# Tuning a nanobody against a Pseudonocardia polyketide cyclase family protein

The target is a Pseudonocardia protein annotated as "polyketide cyclase / dehydrase and lipid transport", possibly a single domain of it. The binder is a 125-residue nanobody.

Target sequence: MPTVRTEIDVDAPPEIVWQLITAPDGRDWDPFFARIAGTLEPGERLDVALCATYGGMRFRPRVDVADAPHELVWTGRFLIPGLVDGRHGFRLTRRAGGGTHLEHREEFRGLLVPLAGRVVRDAGAGFAAFNSALKARAEHPDTAPATA

Starting nanobody: QVQLVESGGGSVQAGGSLRLSCAASGKLYRYVGIGWFRQAPGKEREGVAALYPLFGLTYYADSVKGRFTVSLDNAKNTVYLQMNSLKPEDTALYYCAATNNLDARPFRPGDYDYWGQGTQVTVSA

A model of the two together, with the target as the first chain:
């Protein structure tokens, strides 16, 4: 079962990092997700779209965990459950100095996963780009109001 | 924003063959799904064939299974619909469509984002 797991330390509190990850708008900083929208409650479906660089794909994952500001987990699928399912997770842990340790991961399951090697590799690159951009945005916040 | 242009339609006697082409302005292999739909006068648009390039999956409507074949030529950025053993019931305006929706079902028109203008196929008895 392939898993992509990335980590980064961010010199900002988990509450700020959470707000950036989960913002329904003002996502120009994000090179990976073009949109994450919807009610962050277990059982609810979100509207998620990837940036064009990563295929511009959109999907409606179901929220598994929404424990602000510590953990967000959702499960998305290709076509039907069981072909390719991705369980996507963000885990934020407060660091001793008041910053955040972010773990950003995806677990892939399903019948077609043996054919998904490129998808798994592209996710790794995408997560790394997301994490670096998030760090830069959180540590150098724009003083202009975010659009709502 | 992909532009899709169908070609290859025409008139043919029952039992004949046609190959439809759909040329795209963007890379079709990067889309979640590519489909062929058709609409006969007075009927709803219906799915005919679909291809999901990421994993090479193909789907066919029961009415065309065994007669039609969908394929993608990545080098030409063109999707084809080979139609054999044509019947008068196959007469319709045929549309090429593409989607980036991971949840898109093969034959639901509302799940497809981009559409061509269509090419007419007429099959005489």

The site spanned the target's loop around Y54 to R60, a hydrophobic patch at F78 and L79, and the helix from L115 to D122. Initially, the nanobody's CDR2 covered the patch and part of the helix, while CDR3 ran along the loop. Numbering is sequential along each chain, not Kabat or IMGT.

Nothing was measured here: every structure and outcome came from computational prediction.

## 1. T99I

With T99I in CDR3, the candidate ranked far worse than the starting design. The binder's T99 had made no steady target contact, yet isoleucine left the model unable to place the nanobody reliably. The contacts did not explain this, though the threonine may have supported the loop's shape.

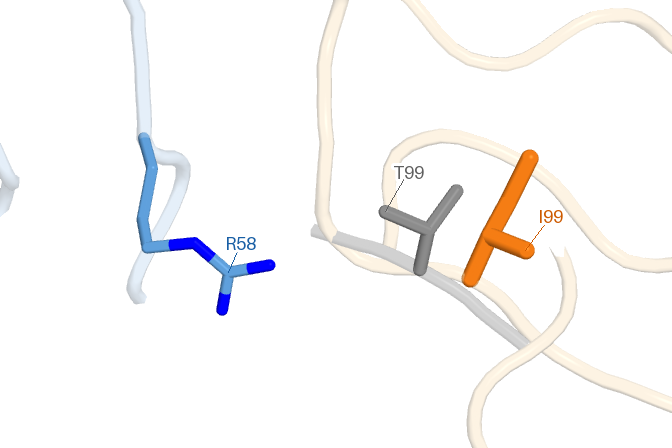
T99I near target R58, with the old side chain in gray, the new one in orange and target residues in blue. Here and below, any dashes link polar atoms that lie close in one sampled model; the text follows the consensus of the predictions, so the two can differ.

## 2. Y31K + V32W

Y31K + V32W in CDR1 improved the modelled interface, and this candidate became the current lead. Like the valine, W32 rested against target M57, but it added a hydrogen bond to the backbone of target G55, which valine's side chain cannot make. K31 replaced a tyrosine with no steady contact and sat near target R118, a like charge. The binder's N100 also gained hydrogen bonds to target G56 and R58. Neither change could be credited alone.

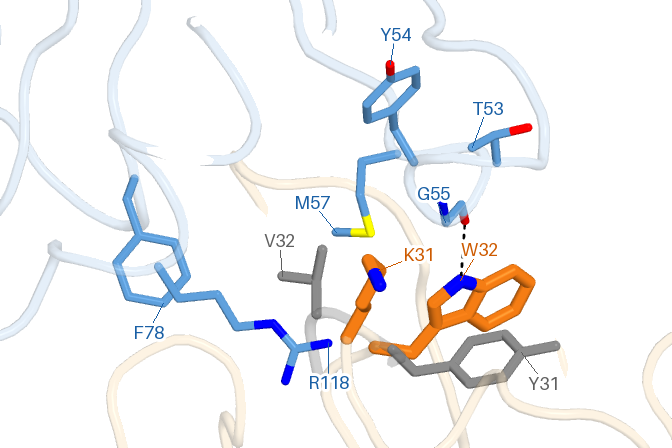
Y31K + V32W beside target G55, M57 and R118.

## 3. K31M + D103A

The K31M + D103A candidate ranked far worse than the current lead and had no dependable pose. The binder's D103 had touched target F59 and hydrogen-bonded to the backbone of R60, so alanine removed a possible anchor. Methionine removed the charge at 31, and either loss could have mattered.

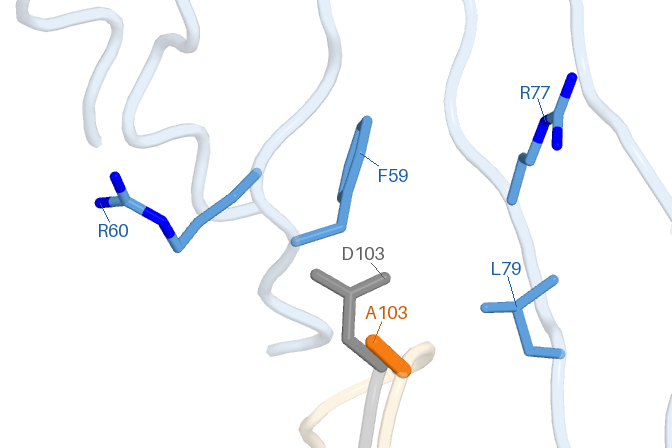
D103A near target F59, R60 and R77.

## 4. L102I

The modelled interface deteriorated with L102I in CDR3. Isoleucine kept the backbone hydrogen bonds to target R58 and L79 and the packing on M57 and F59, but no longer reached F78. Branching closer to the backbone probably suited this space less well.

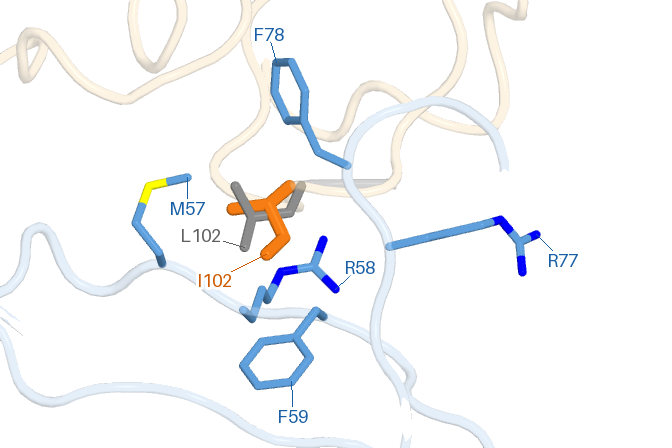
L102I among target M57, F59 and F78.

## 5. K31L

K31L on its own ranked far worse. It removed the like-charge pairing with target R118, but leucine merely grazed M57. The binder's W32 lost its hydrogen bond to target G55 and settled against F78 and L79. The lysine had apparently helped position CDR1, despite its unfavorable-looking neighbor.

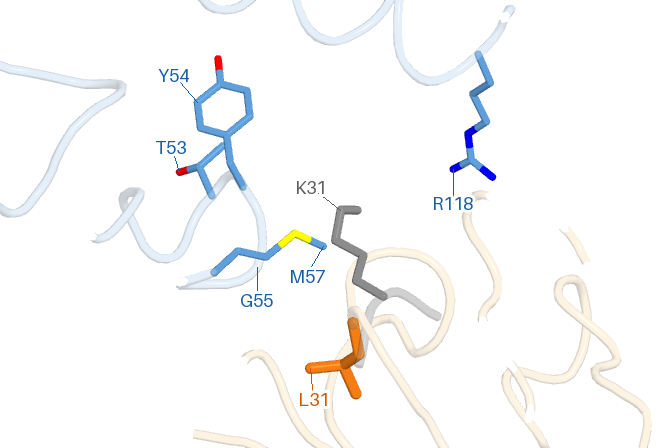
K31L near target G55, M57 and R118.

## 6. D103E

D103E ranked better and took over as the current lead. Glutamate preserved the aspartate's contacts with target F59 and the R60 backbone, while adding salt bridges to R45 and R77. One extra methylene seemed to bring the acid within reach of these arginines. In this model, the binder's K31 lay against target Y54.

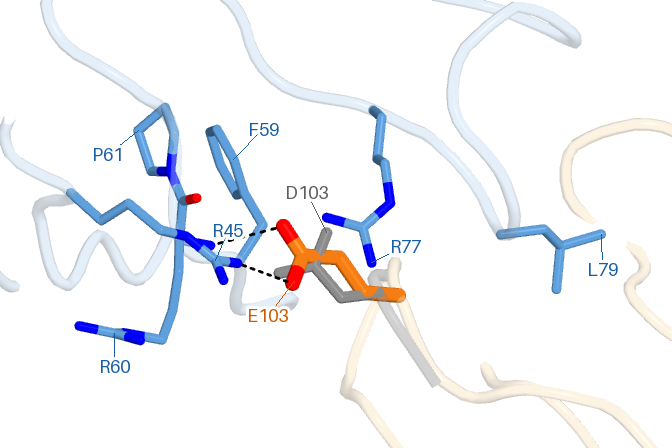
D103E with target R45, F59, R60 and R77.

## 7. W32M + E103P + D113E

Combining W32M + E103P + D113E made the modelled interface deteriorate sharply. No trustworthy pose emerged. Methionine lacked the tryptophan's hydrogen-bond donor, proline could not form salt bridges, and glutamate lengthened the binder acid that had paired with target R58. Their separate effects remained unknown.

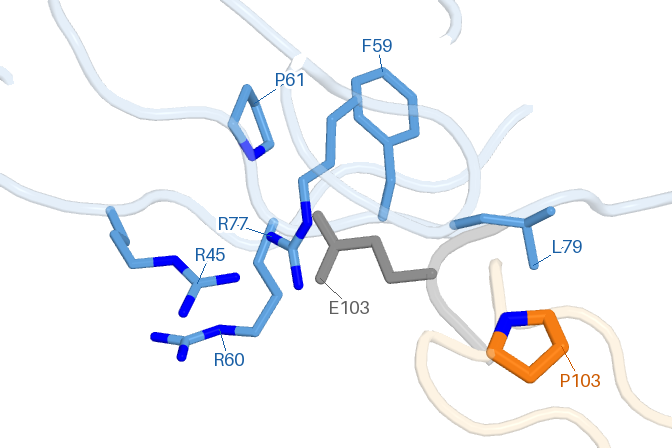
E103P, overlaid on the earlier design's pose, near target R45, R60 and R77.

## 8. K31M + E103D

K31M + E103D ranked far below the current lead. Aspartate held on to the backbone of target R60 but lost the salt bridges to R45 and R77, undoing the gain from candidate 6. M31 only brushed target M57, where lysine had packed on Y54, and the binder's W32 again left target G55 for F78 and L79. Both changes plausibly contributed.

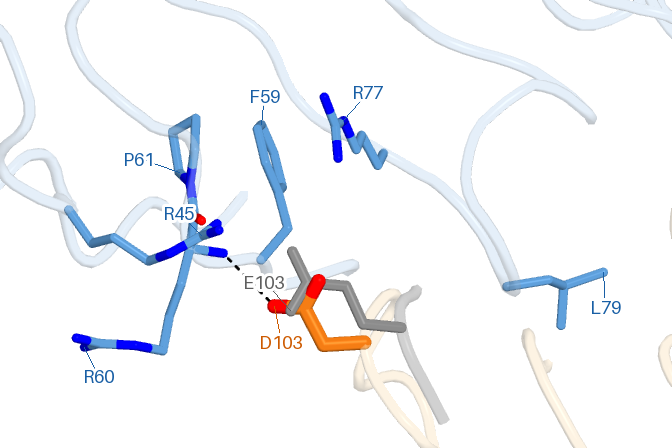
E103D beside target R45, R60 and R77.

## 9. K31F + E103D

For K31F + E103D, the modelled interface also deteriorated greatly. The shorter acid again missed target R45 and R77. Phenylalanine scarcely met target M57, and the binder's W32 lost its bond to target G55. Together with the leucine and methionine candidates, this suggested that hydrophobic bulk at 31 could not replace lysine.

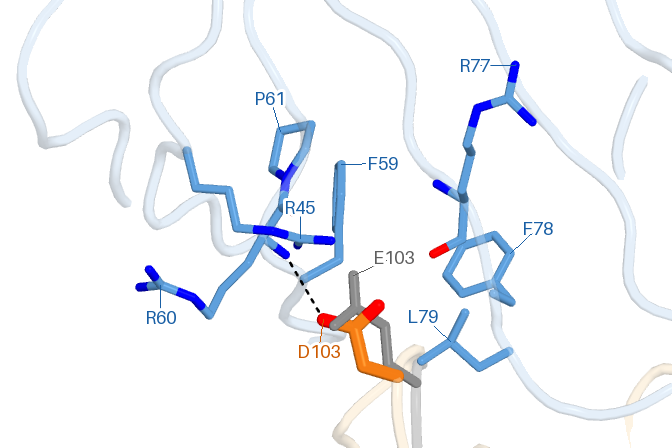
E103D near target R45, F59, R60 and R77.

## 10. N101D + R105L + D111G

The CDR3 changes N101D + R105L + D111G improved the modelled interface, giving a new current lead. D101 stayed against target R58 and added a salt bridge to R60, which now paired with the binder's E103 too. L105 packed on target L79, which arginine had hardly touched. Binder position 111 had no steady contact before or after.

An acid facing arginine and a leucine facing leucine both made chemical sense, but no change was isolated. The gain came even though the binder's L102 lost contact with target F78.

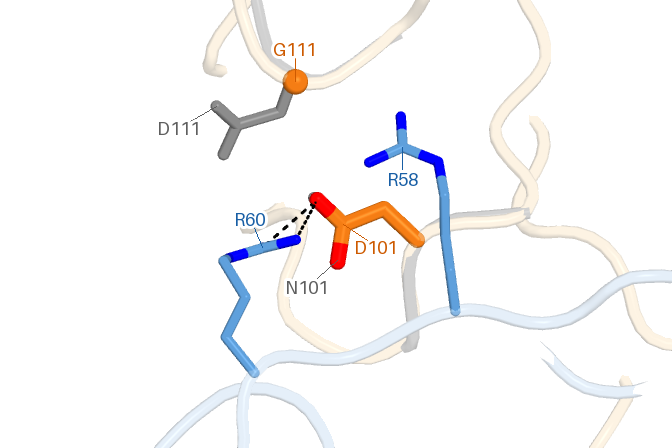
N101D + D111G, shown with target R58 and R60.

## 11. F55G

Making F55G in CDR2 produced a candidate that ranked far worse, with no reliable placement on the target. The phenylalanine had packed against target F78, V84, A116 and V119, linking the patch to the helix. Glycine presumably left that space empty and may also have loosened the loop.

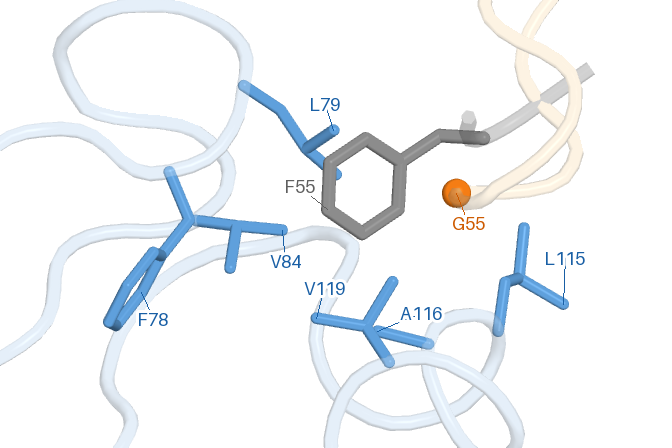
F55G among target F78, V84, A116 and V119.

## 12. R30N + K31R

R30N + K31R ranked better, and both were carried into the current lead. By this stage the binder's K31 had a salt bridge with target D122. Arginine kept it, packed on Y54 and M57, and hydrogen-bonded to the backbone of T53, despite lying near R118. Its broad guanidinium group seemed suited to serving several partners.

The binder's R30 had made no steady contact, whereas N30 bonded through its backbone to target R118. Dropping that positive charge may have helped as well.

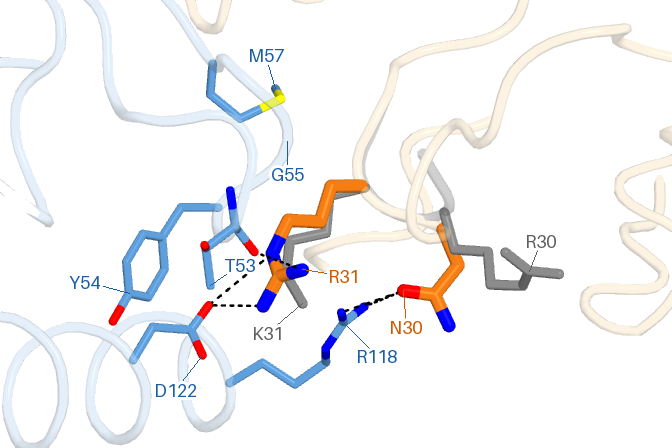
R30N + K31R with target T53, Y54, M57, R118 and D122.

## 13. R31K + P106T

A large deterioration of the modelled interface followed R31K + P106T. Lysine retained most of the arginine's contacts but lost the bond to target T53. In CDR3, proline had packed on target L79, while threonine found no steady partner. Since earlier leads had tolerated K31, losing the proline's packing and rigidity was a reasonable but unproven suspect.

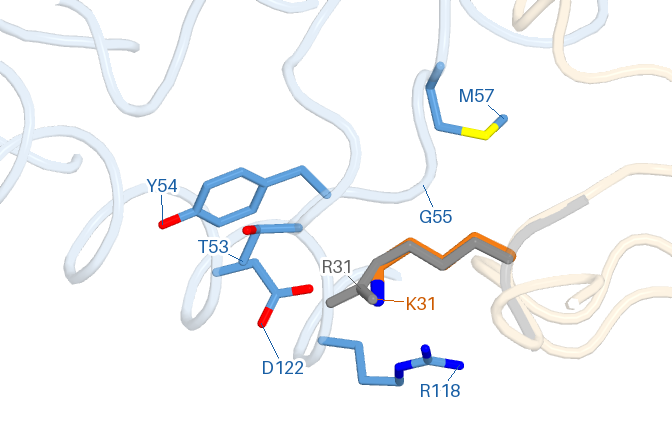
R31K near target T53, Y54 and D122.

## 14. R31G + Y52R

The R31G + Y52R candidate ranked worse. Glycine gave up the contacts with target T53, Y54 and D122, and the binder's N30 lost its bond to R118. In CDR2, R52 still met target F78 but missed L79, which tyrosine had covered. Both the missing side chain and a charge on the hydrophobic patch could have been costly.

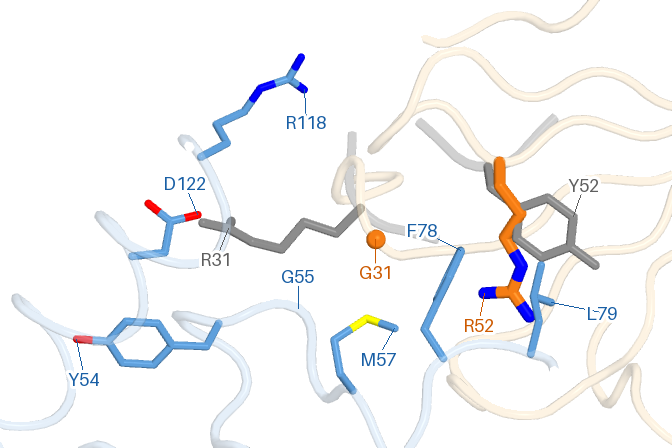
R31G + Y52R with target Y54, F78, L79 and D122.

## 15. N30Y

N30Y ranked about the same, so the current lead was kept. In place of the asparagine's bond to target R118, tyrosine packed along R118, V119 and D122 and hydrogen-bonded to D122 and the R118 backbone. Meanwhile, the binder's R31 lost its D122 salt bridge and its Y54 packing. The gains and losses apparently cancelled.

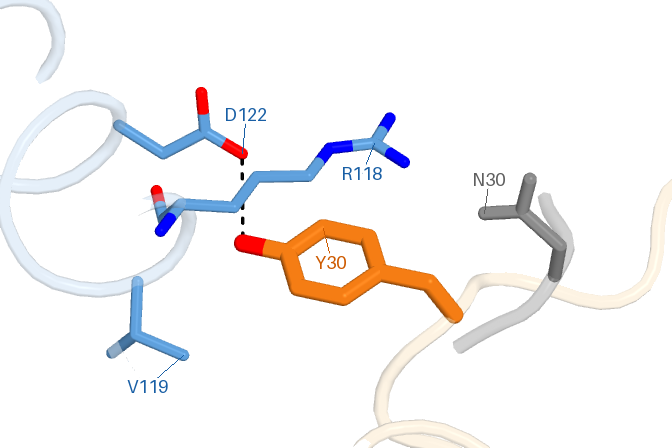
N30Y beside target R118, V119 and D122.

## The final design

Candidate 12 was the best overall. It ranked far better than the start and had a confidently predicted interface, carrying R30N + Y31R + V32W + N101D + D103E + R105L + D111G.

Final nanobody: QVQLVESGGGSVQAGGSLRLSCAASGKLYNRWGIGWFRQAPGKEREGVAALYPLFGLTYYADSVKGRFTVSLDNAKNTVYLQMNSLKPEDTALYYCAATNDLEALPFRPGGYDYWGQGTQVTVSA

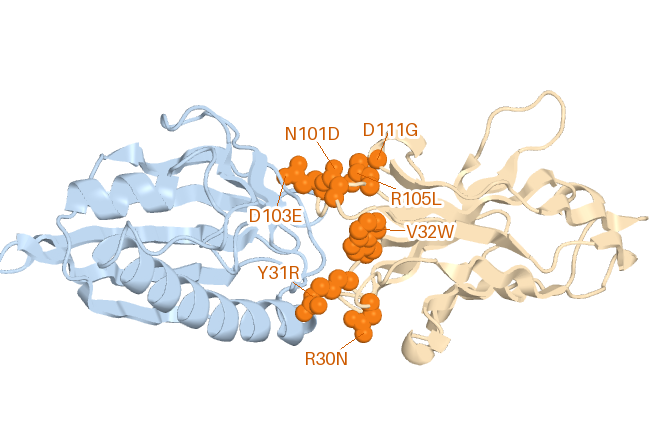
The final complex, with the target in pale blue, the binder in pale orange and side chains that differ from the start as orange spheres.

## What this target wants from a binder

The predictions favored acids in CDR3 facing the target's arginines. The clearest case was glutamate at binder position 103, long enough to reach R45 and R77, with D101 and D113 pairing with target R60 and R58. Leucine at 102 was preferred to isoleucine along the target loop.

The hydrophobic patch called for a large nonpolar side chain at binder position 55, supported in the final model by the binder's Y52, L57, Y59, L105 and P106. In CDR1, the predictions favored a long basic residue at 31, with arginine in the best design, beside a tryptophan at 32 bonded to the target backbone. Position 30 accepted asparagine or tyrosine.

The changes to avoid were swapping the basic residue at 31 for a hydrophobic one, shortening the acid at 103, stripping the ring from 55, and replacing T99 with isoleucine, even though that threonine had no steady target contact.